The starting design was a 113-residue nanobody, modelled against ribonuclease P protein component 2 from an unclassified Candidatus Nanohaloarchaea organism.

Target sequence: MKPLPPSIREKKRYLKFKVHAERDVEFGEIADAIWNSSLNYLGSKKTGEANHWLIKNQFDKDRQTGIIKVERSLLDDFRSSIALIDEIGDKNGFIEIQRVSGSIKKLKNDS

Starting nanobody: EVQLVESGGGVVQPGGSLRLSCVASRITISGNIMAWYRQTPGNQRDWLATILASGSTVYADSVKGRFTVSRDNAKNTVYLQMNSLRPEDTALYYCRDNAYDYWGQGTLVTVSS

This is the structural model for those sequences.
């Protein structure tokens, strides 16, 4: 309704990611890895404040890419927790953050 | 349109239990990430618990051991079992679907003697 200036009042960031693992992984395996790393690295308080969400309908199983939404104020901490992931599903794997944007629309256009 | 409807709130004495329900329509919750939050007047919503796409559950320290989140895919419903309730658990409780960043209307829990 009434506008929020996008660049100043946008409190969310979207991260386009690609999974690199010994085998293709399922959405749930990625979600577990991300949530567990966030809790281990940030603790439960900052994990709740980061409010990260792995967006299911943006996960491309064939390309192993997806999109995560996170609070802007915790973006750097959350990216660090992602960088610490070295195992997904019981297999060696890691998550590459390909792009960060305040607009999910810009990330969808990379495909 | 996606709808999440919370229910099961009410008045309960300290030490009591309640089970909250969140029924989803227009989306299938199996394989989704679903979460519970609560809010008191004048405060931000506090994250409480998440059930992951895999079925694994994670909890905020403030409720770990007292609250349990679960999911019934056949009923398209997420639950929050709340035990050992305290007056500070008094709040409006919300469920959330993160695929569309949609919130329910909330259900009120009051814990008082």
């Amino acid at each position: 309704m009434k506008p929020l200036p996008p660049s100043i009042r946008e409190k969310k960031r979207y991260l386009k990611f690609k999974v690199h693992a010994e085998r293709d992984v399922e959405f749930g395996e990625i979600a577990d890895a991300i949530w567990n790393s966030s809790l281990n690295y940030l603790g439960s308080k900052k994990t709740g404040e980061a409010n990260h969400w792995l967006i299911k309908n943006q996960f491309d199983k064939d390309r192993q890419t997806g999109i995560i939404k996170v609070e802007r104020s915790l973006l750097d901490d959350f990216r660090s927790s992602i960088a610490l992931i070295d195992e997904i599903g019981d297999k060696n794997g890691f998550i590459e953050i390909q792009r960060v944007s305040g607009s999910i629309k810009k990330l969808k256009n990379d495909s | 349109e996606v709808q999440l409807v919370e229910s099961g709130g009410g008045v309960v004495q300290p030490g009591g239990s309640l089970r909250l329900s969140c029924v989803a329509s227009r989306i299938t919750i199996s394989g989704n990430i679903m979460a519970w939050y609560r809010q008191t007047p004048g405060n931000q919503r506090d994250w409480l618990a998440t059930i992951l796409a895999s079925g694994s559950t994670v909890y905020a320290d403030s409720v770990k051991g007292r609250f349990t989140v679960s999911r019934d895919n056949a009923k398209n419903t997420v639950y929050l079992q709340m035990n050992s309730l305290r007056p500070e658990d008094t709040a409006l409780y919300y469920c959330r679907d993160n695929a569309y960043d949609y919130w329910g209307q909330g259900t009120l829990v009051t814990v008082s003697s």

Numbering runs sequentially along each chain and follows no antibody scheme. The nanobody's CDR2 loop lay against the target helix carrying Asp32 and Trp35. CDR1 and CDR3 met the target's Trp53 loop, with CDR1 also reaching Lys56 and CDR3 reaching Lys69, while the framework touched target Trp35, Ser44, Gly48 and Asn51.

All structures and changes in binding described here were computed, and none was checked by experiment. Each round made two substitutions in the working design, the best nanobody up to that point.

## Round 1

Glutamate went in place of Ser30, whose backbone hydrogen-bonded to target Lys56, and threonine in place of Ile33, which rested on target Phe27 and Trp53. Predicted binding was essentially unchanged, so the starting design stayed. Thr33 kept the Trp53 contact, and Glu30 only grazed Lys56, forming no salt bridge.

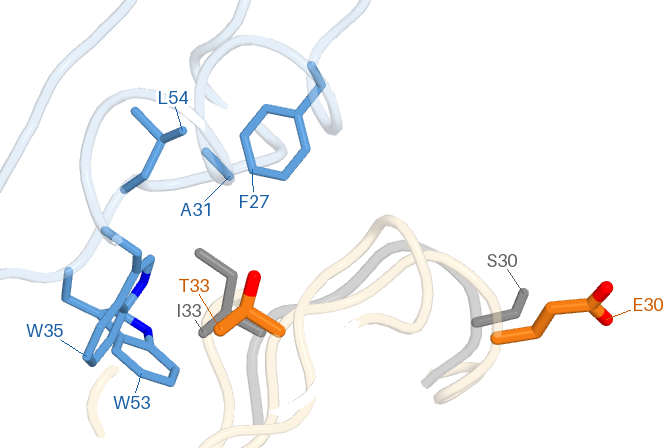
Thr33 and Glu30 with target Phe27, Ala31, Trp35, Trp53 and Leu54; old side chains are gray, new ones orange and target residues blue. Each close-up shows one of several predicted models, with close polar atoms joined by dashes; some don't hold up in repeat predictions, and the text doesn't count them.

## Round 2

Threonine in place of Ile33 was tried again, now with alanine in place of Ser56, which brushed target Asp32. The calculation had no real preference, and neither was kept. Thr33 again met target Trp53, while Ala56 had no lasting contact. Isoleucine's reach to target Phe27 seemed dispensable.

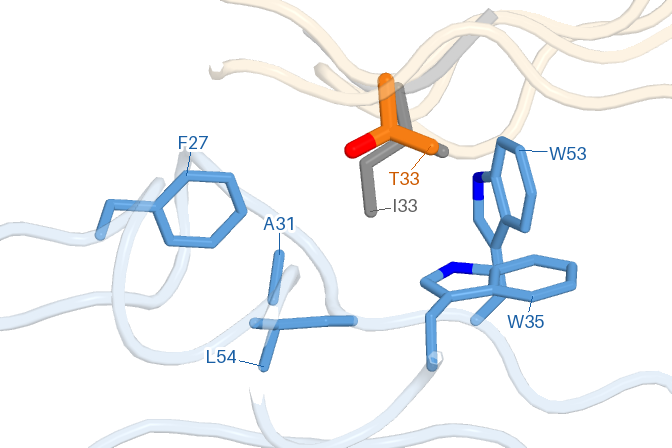
Threonine in place of Ile33, with target Phe27, Ala31, Trp35, Trp53 and Leu54.

## Round 3

This variant had tyrosine in place of Ser56, at the edge of target Asp32, and aspartate in place of Asn98, which lay against target Trp53. Predicted affinity fell, and the pair was dropped. The nanobody shifted, and Asp98 hydrogen-bonded to target Trp35 and, through its backbone, Trp53. Tyr56 found no partner. Contacts lost elsewhere, including the bond from nanobody Asp61 to target Ser44, may have outweighed the gains.

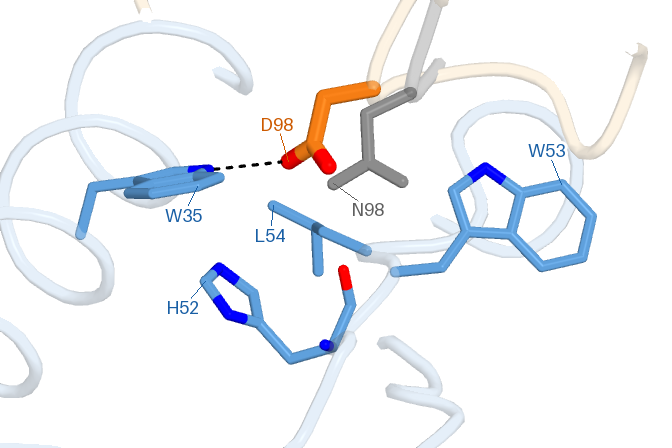
Aspartate in place of Asn98, with target Trp35, His52, Trp53 and Leu54 and the old binder laid onto the new pose.

## Round 4

Valine was put in place of Ala35, which sat against target Trp53, and threonine in place of Tyr100, which skimmed target Asn57. The result was far inferior by the score and was discarded. No reliable binding arrangement emerged. A branched valine may have crowded the tryptophan, though losing the tyrosine could also have mattered.

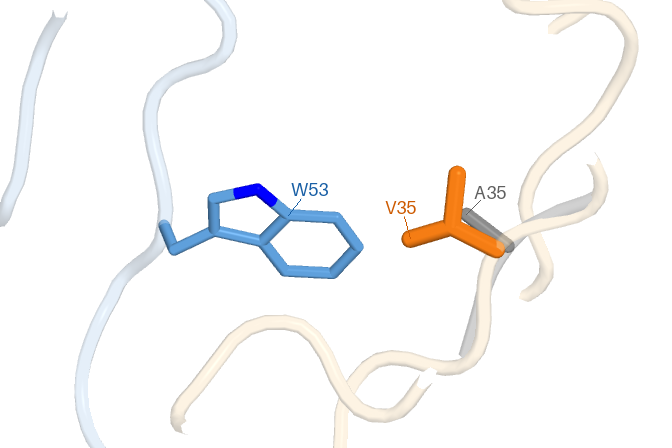
Valine in place of Ala35, with target Trp53 and the variant laid onto the earlier pose.

## Round 5

Tryptophan came in place of Gly31, whose backbone bonded to target Lys56, and phenylalanine in place of Tyr59, which lightly touched target Ser44. Predicted binding was greatly reduced, leaving the starting design in place. The complex could not be modelled with confidence. Putting the largest side chain where there had been none is the likelier, but unproven, cause.

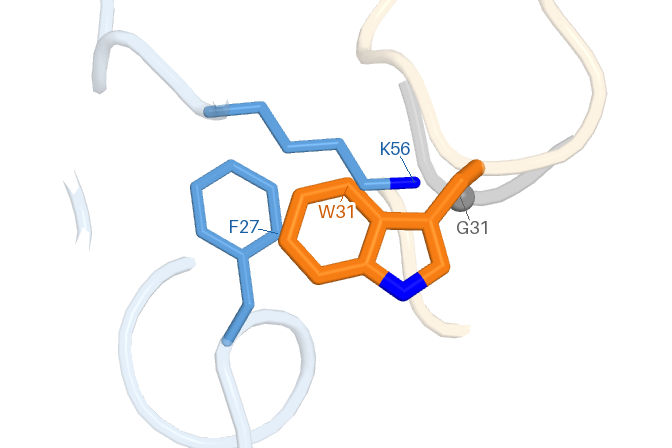
Tryptophan in place of Gly31, with target Phe27 and Lys56 and the variant laid onto the earlier pose.

## Round 6

The substitutions were aspartate in place of Asn32, which just reached target Lys56, and alanine in place of Thr50, which leaned on target Trp35. Predicted affinity rose sharply, and this became the working design.

The nanobody's Asp32 formed a salt bridge with target Lys56, while Ala50 had no steady contact. The pose shifted: nanobody Asn98 moved against target Trp35, and both it and Arg96 bonded to the backbone of target His52. Some contacts went, including the bond from nanobody Tyr37 to target Asn51. The charge pair may have anchored CDR1 while the smaller alanine let the nanobody resettle, but their contributions cannot be separated.

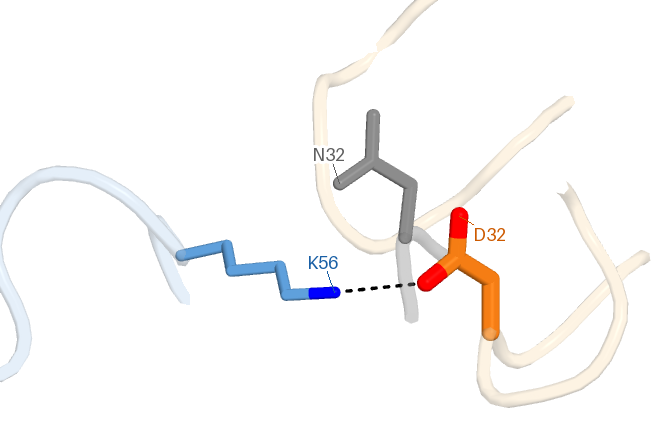
Aspartate in place of Asn32, with target Lys56.

## Round 7

Threonine went in place of Ile33, now lying on target Ala31 and Trp35, and leucine in place of Ser54, which bonded to target Asp32 through side chain and backbone. The calculation plainly favored the pair, and both were carried forward.

Thr33 stayed on target Trp35. The new Leu54 kept the backbone bond and spread across target Gly28, Glu29 and Asp32. A helix glycine leaves room for a neighbor's side chain, so the added packing plausibly repaid the lost serine bond. Thr33 had seemed neutral before, which points toward leucine, although that was in a different pose.

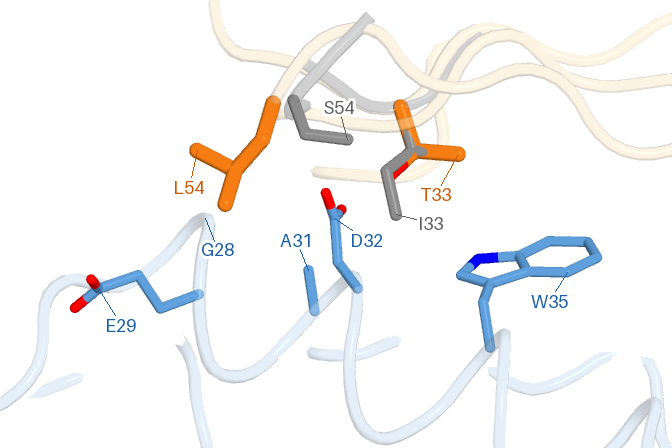
Leucine in place of Ser54 and threonine in place of Ile33, with target Gly28, Glu29, Ala31, Asp32 and Trp35.

## Round 8

Glycine was tried in place of the nanobody's Asp32, the salt-bridge partner of target Lys56, with valine in place of Tyr100, which lay along the same lysine. The pair was predicted to destabilize the complex severely and was not kept. No trustworthy pose remained, perhaps because the lysine lost its countercharge and its aromatic cover together.

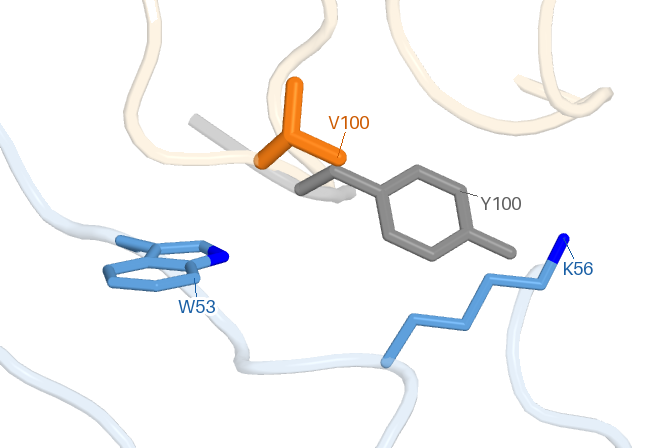
Valine in place of Tyr100, with target Trp53 and Lys56 and the variant laid onto the earlier pose.

## Round 9

Proline stood in place of Ala53, which touched target Gly28 and made a backbone bond to target Asp32, and tryptophan in place of Tyr100, beside target Lys56. Predicted binding was reduced, so the working design stood. Pro53 met target Gly28 and Ala31, and Trp100 covered target Lys56 and Asn57, but nanobody Asn98 lost its packing on Trp35. The bond to Asp32 also vanished, a likely cost of proline having no backbone NH.

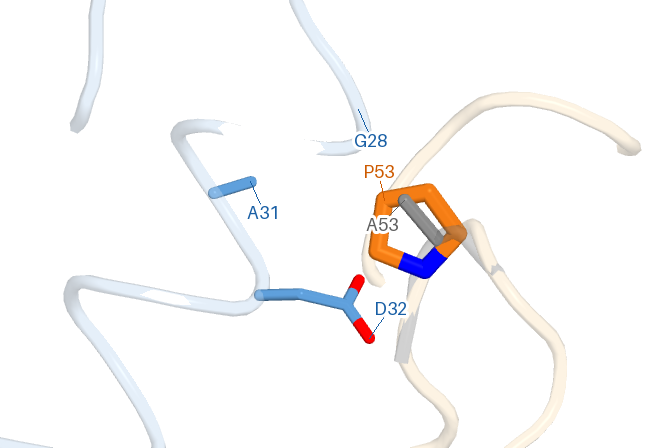
Proline in place of Ala53, with target Gly28, Ala31 and Asp32.

## Round 10

Leucine went in place of Val58, which contacted target Leu39, and serine in place of Asn98, which bonded to target Trp35 and the His52 backbone. Predicted affinity dropped steeply, and both were set aside. Leu58 reached target Trp35 as well as Leu39, but Ser98 only brushed its neighbors. Serine was probably too short to span asparagine's partners.

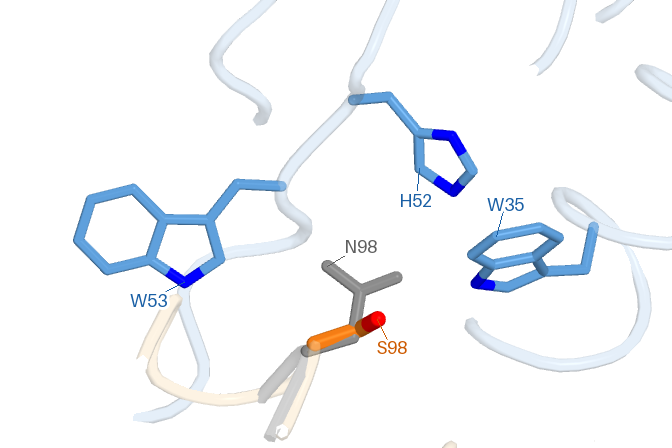
Serine in place of Asn98, with target Trp35, His52 and Trp53.

## Round 11

This round put asparagine in place of Leu52, which nestled against target Asp32 and Trp35, and arginine in place of Gly55, which grazed that aspartate. The calculation strongly disfavored the variant, and it was dropped. Its placement was uncertain. Leucine's nonpolar contact may have been missed, or the CDR2 turn may have needed glycine's flexibility.

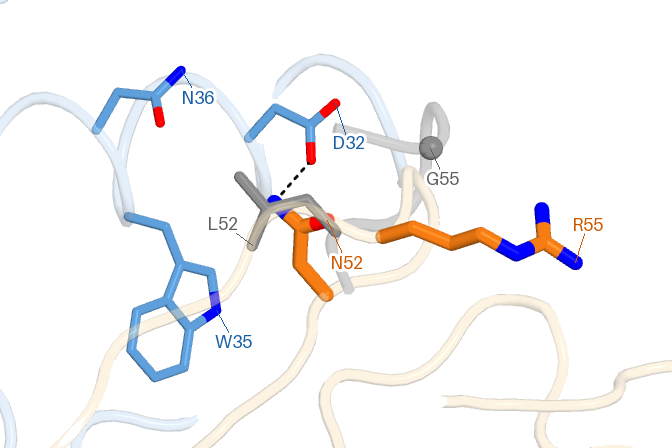
Asparagine in place of Leu52 and arginine in place of Gly55, with target Asp32, Trp35 and Asn36.

## Round 12

Alanine came in place of Val58, next to target Leu39, and histidine in place of Arg96, which bonded to target Asn51 and the His52 backbone. Predicted binding was much reduced, and neither was retained. Ala58 scarcely reached Leu39, and His96 made no lasting contact. Both were apparently too short, and gains elsewhere, including a salt bridge from nanobody Asp101 to target Lys69, did not compensate.

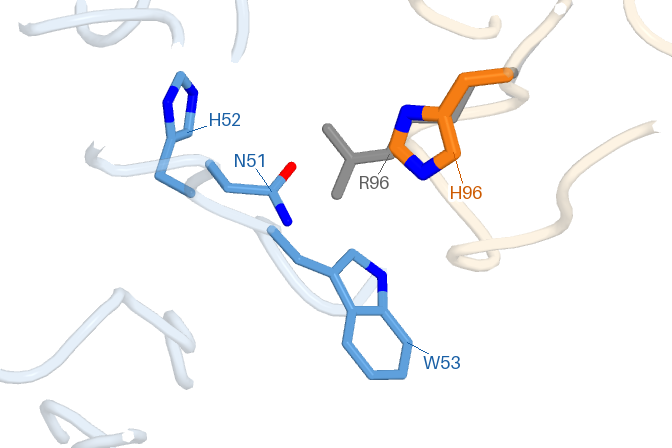
Histidine in place of Arg96, with target Asn51, His52 and Trp53.

## Round 13

Serine was placed in place of Thr33, which rested on target Trp35, and phenylalanine in place of Gly55, at the fringe of target Asp32. The variant was far inferior by the score and was discarded. Ser33 made only glancing contacts, Phe55 found no partner, and nanobody Asn98 lost its hold on Trp35. A looser fit around that tryptophan, or strain in the CDR2 turn, could explain it.

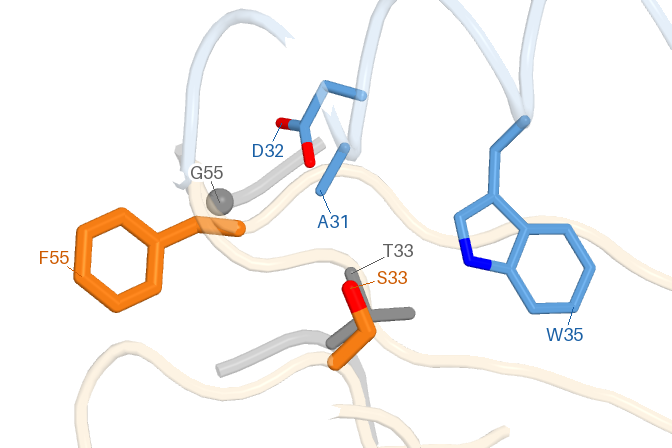
Serine in place of Thr33 and phenylalanine in place of Gly55, with target Ala31, Asp32 and Trp35.

## Round 14

Asparagine went in place of Ala99, which fitted against target Phe27 and Lys56 and made backbone bonds to Trp53 and Lys56. Valine went in place of Asp101, which lay on target Trp53. Predicted affinity fell a long way, and the pair was rejected. The nanobody took a different pose, with Asn99 grazing target Ala83 and Val101 grazing target Arg79. The original fit may have required a small residue at 99.

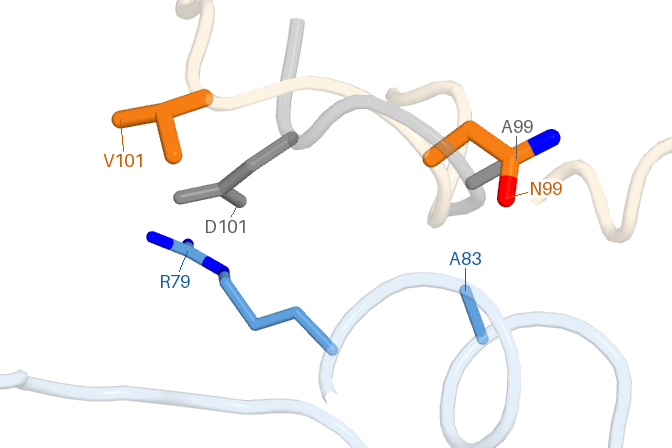
Asparagine in place of Ala99 and valine in place of Asp101, with target Arg79 and Ala83 and the old binder laid onto the new pose.

## Round 15

Histidine was tried in place of the nanobody's Leu54, which covered target Gly28, Glu29 and Asp32, with tryptophan in place of Asn98, between target Trp35 and His52. This was predicted to destabilize the complex greatly and was not adopted. With no dependable pose to inspect, crowding by the large ring at 98 is only a guess.

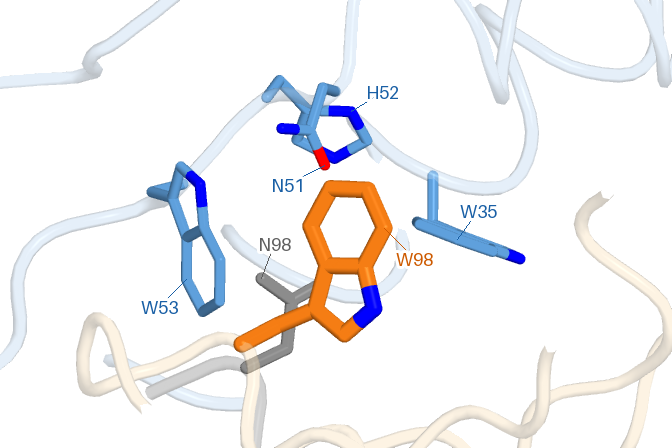
Tryptophan in place of Asn98, with target Trp35, Asn51, His52 and Trp53.

## Round 16

The same positions, facing the same target residues, received aspartate in place of Leu54 and methionine in place of Asn98. The calculation disfavored this, so the working design stayed. Asp54 kept the backbone bond to target Asp32 but lost the packing and brought a like charge close, probably causing repulsion. Met98 lay on target Trp35 and made a backbone bond to Trp53, but neither it nor nanobody Arg96 held the His52 backbone.

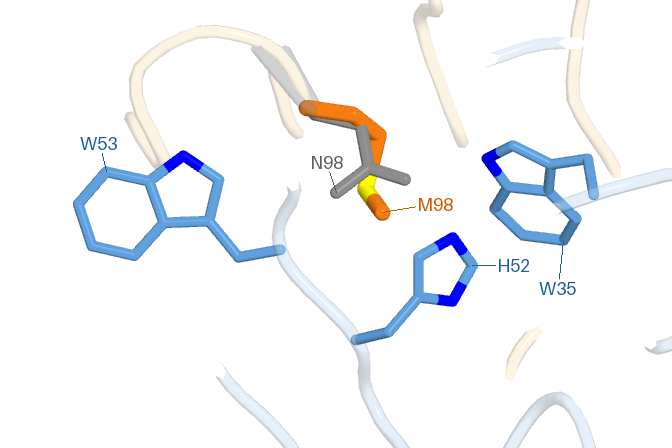
Methionine in place of Asn98, with target Trp35, His52 and Trp53.

## Round 17

Histidine came in place of Val58, against target Leu39, and arginine in place of Tyr100, against target Lys56. Predicted binding was sharply reduced, and both were dropped. His58 kept Leu39 and bonded to target Asn36, but nanobody Asn98 lost its bond to Trp35. Arg100 set a positive charge beside the lysine, a likely penalty.

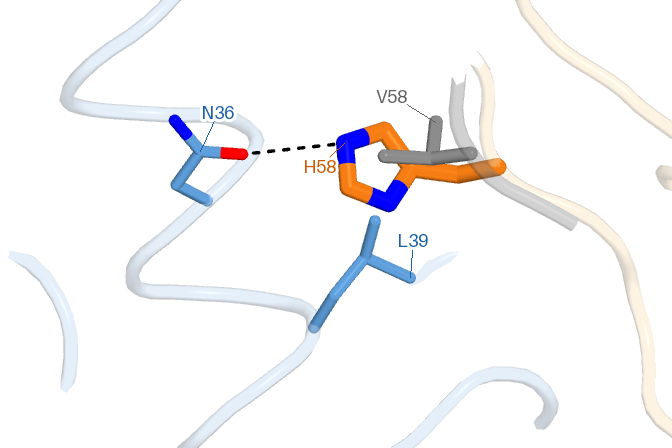
Histidine in place of Val58, with target Asn36 and Leu39.

## Round 18

Tyrosine went in place of Thr33 and arginine in place of Leu52; both old residues touched target Trp35, and the leucine also met target Asp32. Predicted affinity fell heavily, leaving the working design as it was. No convincing pose was found, possibly because the larger side chains overfilled the space beside the tryptophan.

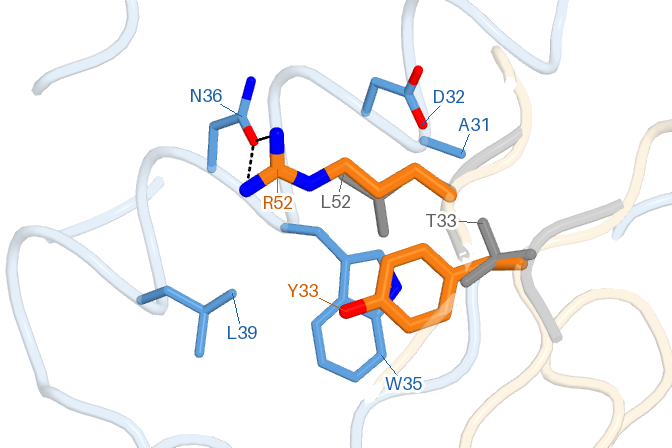
Arginine in place of Leu52 and tyrosine in place of Thr33, with target Ala31, Asp32, Trp35, Asn36 and Leu39.

## Round 19

Histidine stood in place of Ala53, which met target Gly28 and Asp32, and tyrosine in place of Asn98, which bridged target Trp35 and His52. The variant was far inferior by the score and was not kept. His53 preserved alanine's contacts, and Tyr98 engaged target Trp35, His52, Trp53 and Leu54. The nanobody's own Leu54 lost its packing on target Glu29 and Asp32, hinting that bulk displaced CDR2, but the contacts hardly explain so large a drop.

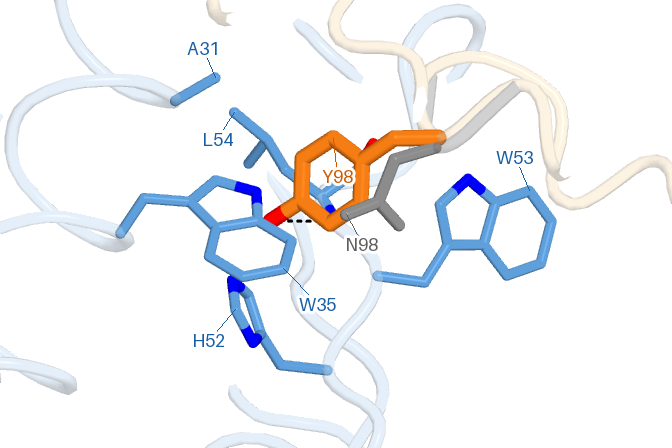
Tyrosine in place of Asn98, with target Ala31, Trp35, His52, Trp53 and Leu54.

## What the predictions favor

The best design came from round 7 and carried Asp32, Thr33, Ala50 and Leu54 as its substitutions. Its interface was modelled confidently, and its predicted binding was greatly improved over the start.

Final nanobody: EVQLVESGGGVVQPGGSLRLSCVASRITISGDTMAWYRQTPGNQRDWLAAILALGSTVYADSVKGRFTVSRDNAKNTVYLQMNSLRPEDTALYYCRDNAYDYWGQGTLVTVSS

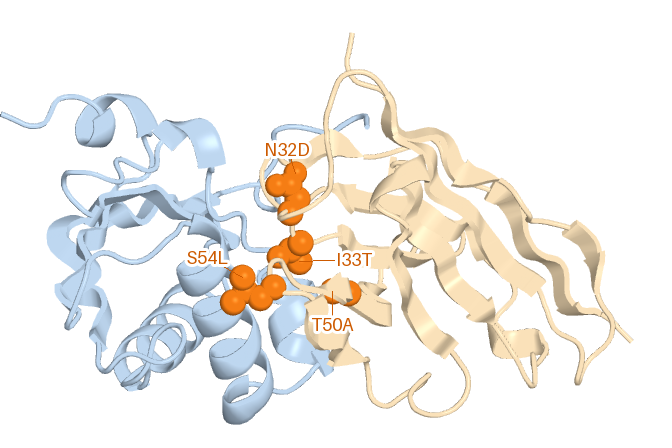
The final complex, with the target pale blue, the binder pale orange and side chains that differ from the start as orange spheres.

Since substitutions came in pairs, preferences at single positions are inferences. Along the target helix, the predictions favor close, largely nonpolar packing: nanobody Thr33, Trp47 and Leu52 around target Trp35, Val58 on target Leu39, and Leu54 across target Gly28 and Glu29. The backbone at nanobody positions 53 and 54 should remain free to bond to target Asp32.

At the target's Asn51 to Lys56 stretch, they favor polar groups with the right reach. Nanobody Arg96 and Asn98 held the target's His52 backbone, and every variant that replaced Asn98 fared worse in the calculation. Small Ala99 made backbone bonds to this stretch, while Asp101 rested on target Trp53. Target Lys56 appears best served by an acid at nanobody position 32 and tyrosine at 100.

The predictions argue against like charges beside target Asp32 or Lys56, proline at nanobody position 53, large residues in place of Gly55, shorter side chains at 96 or 98, and added bulk around target Trp35.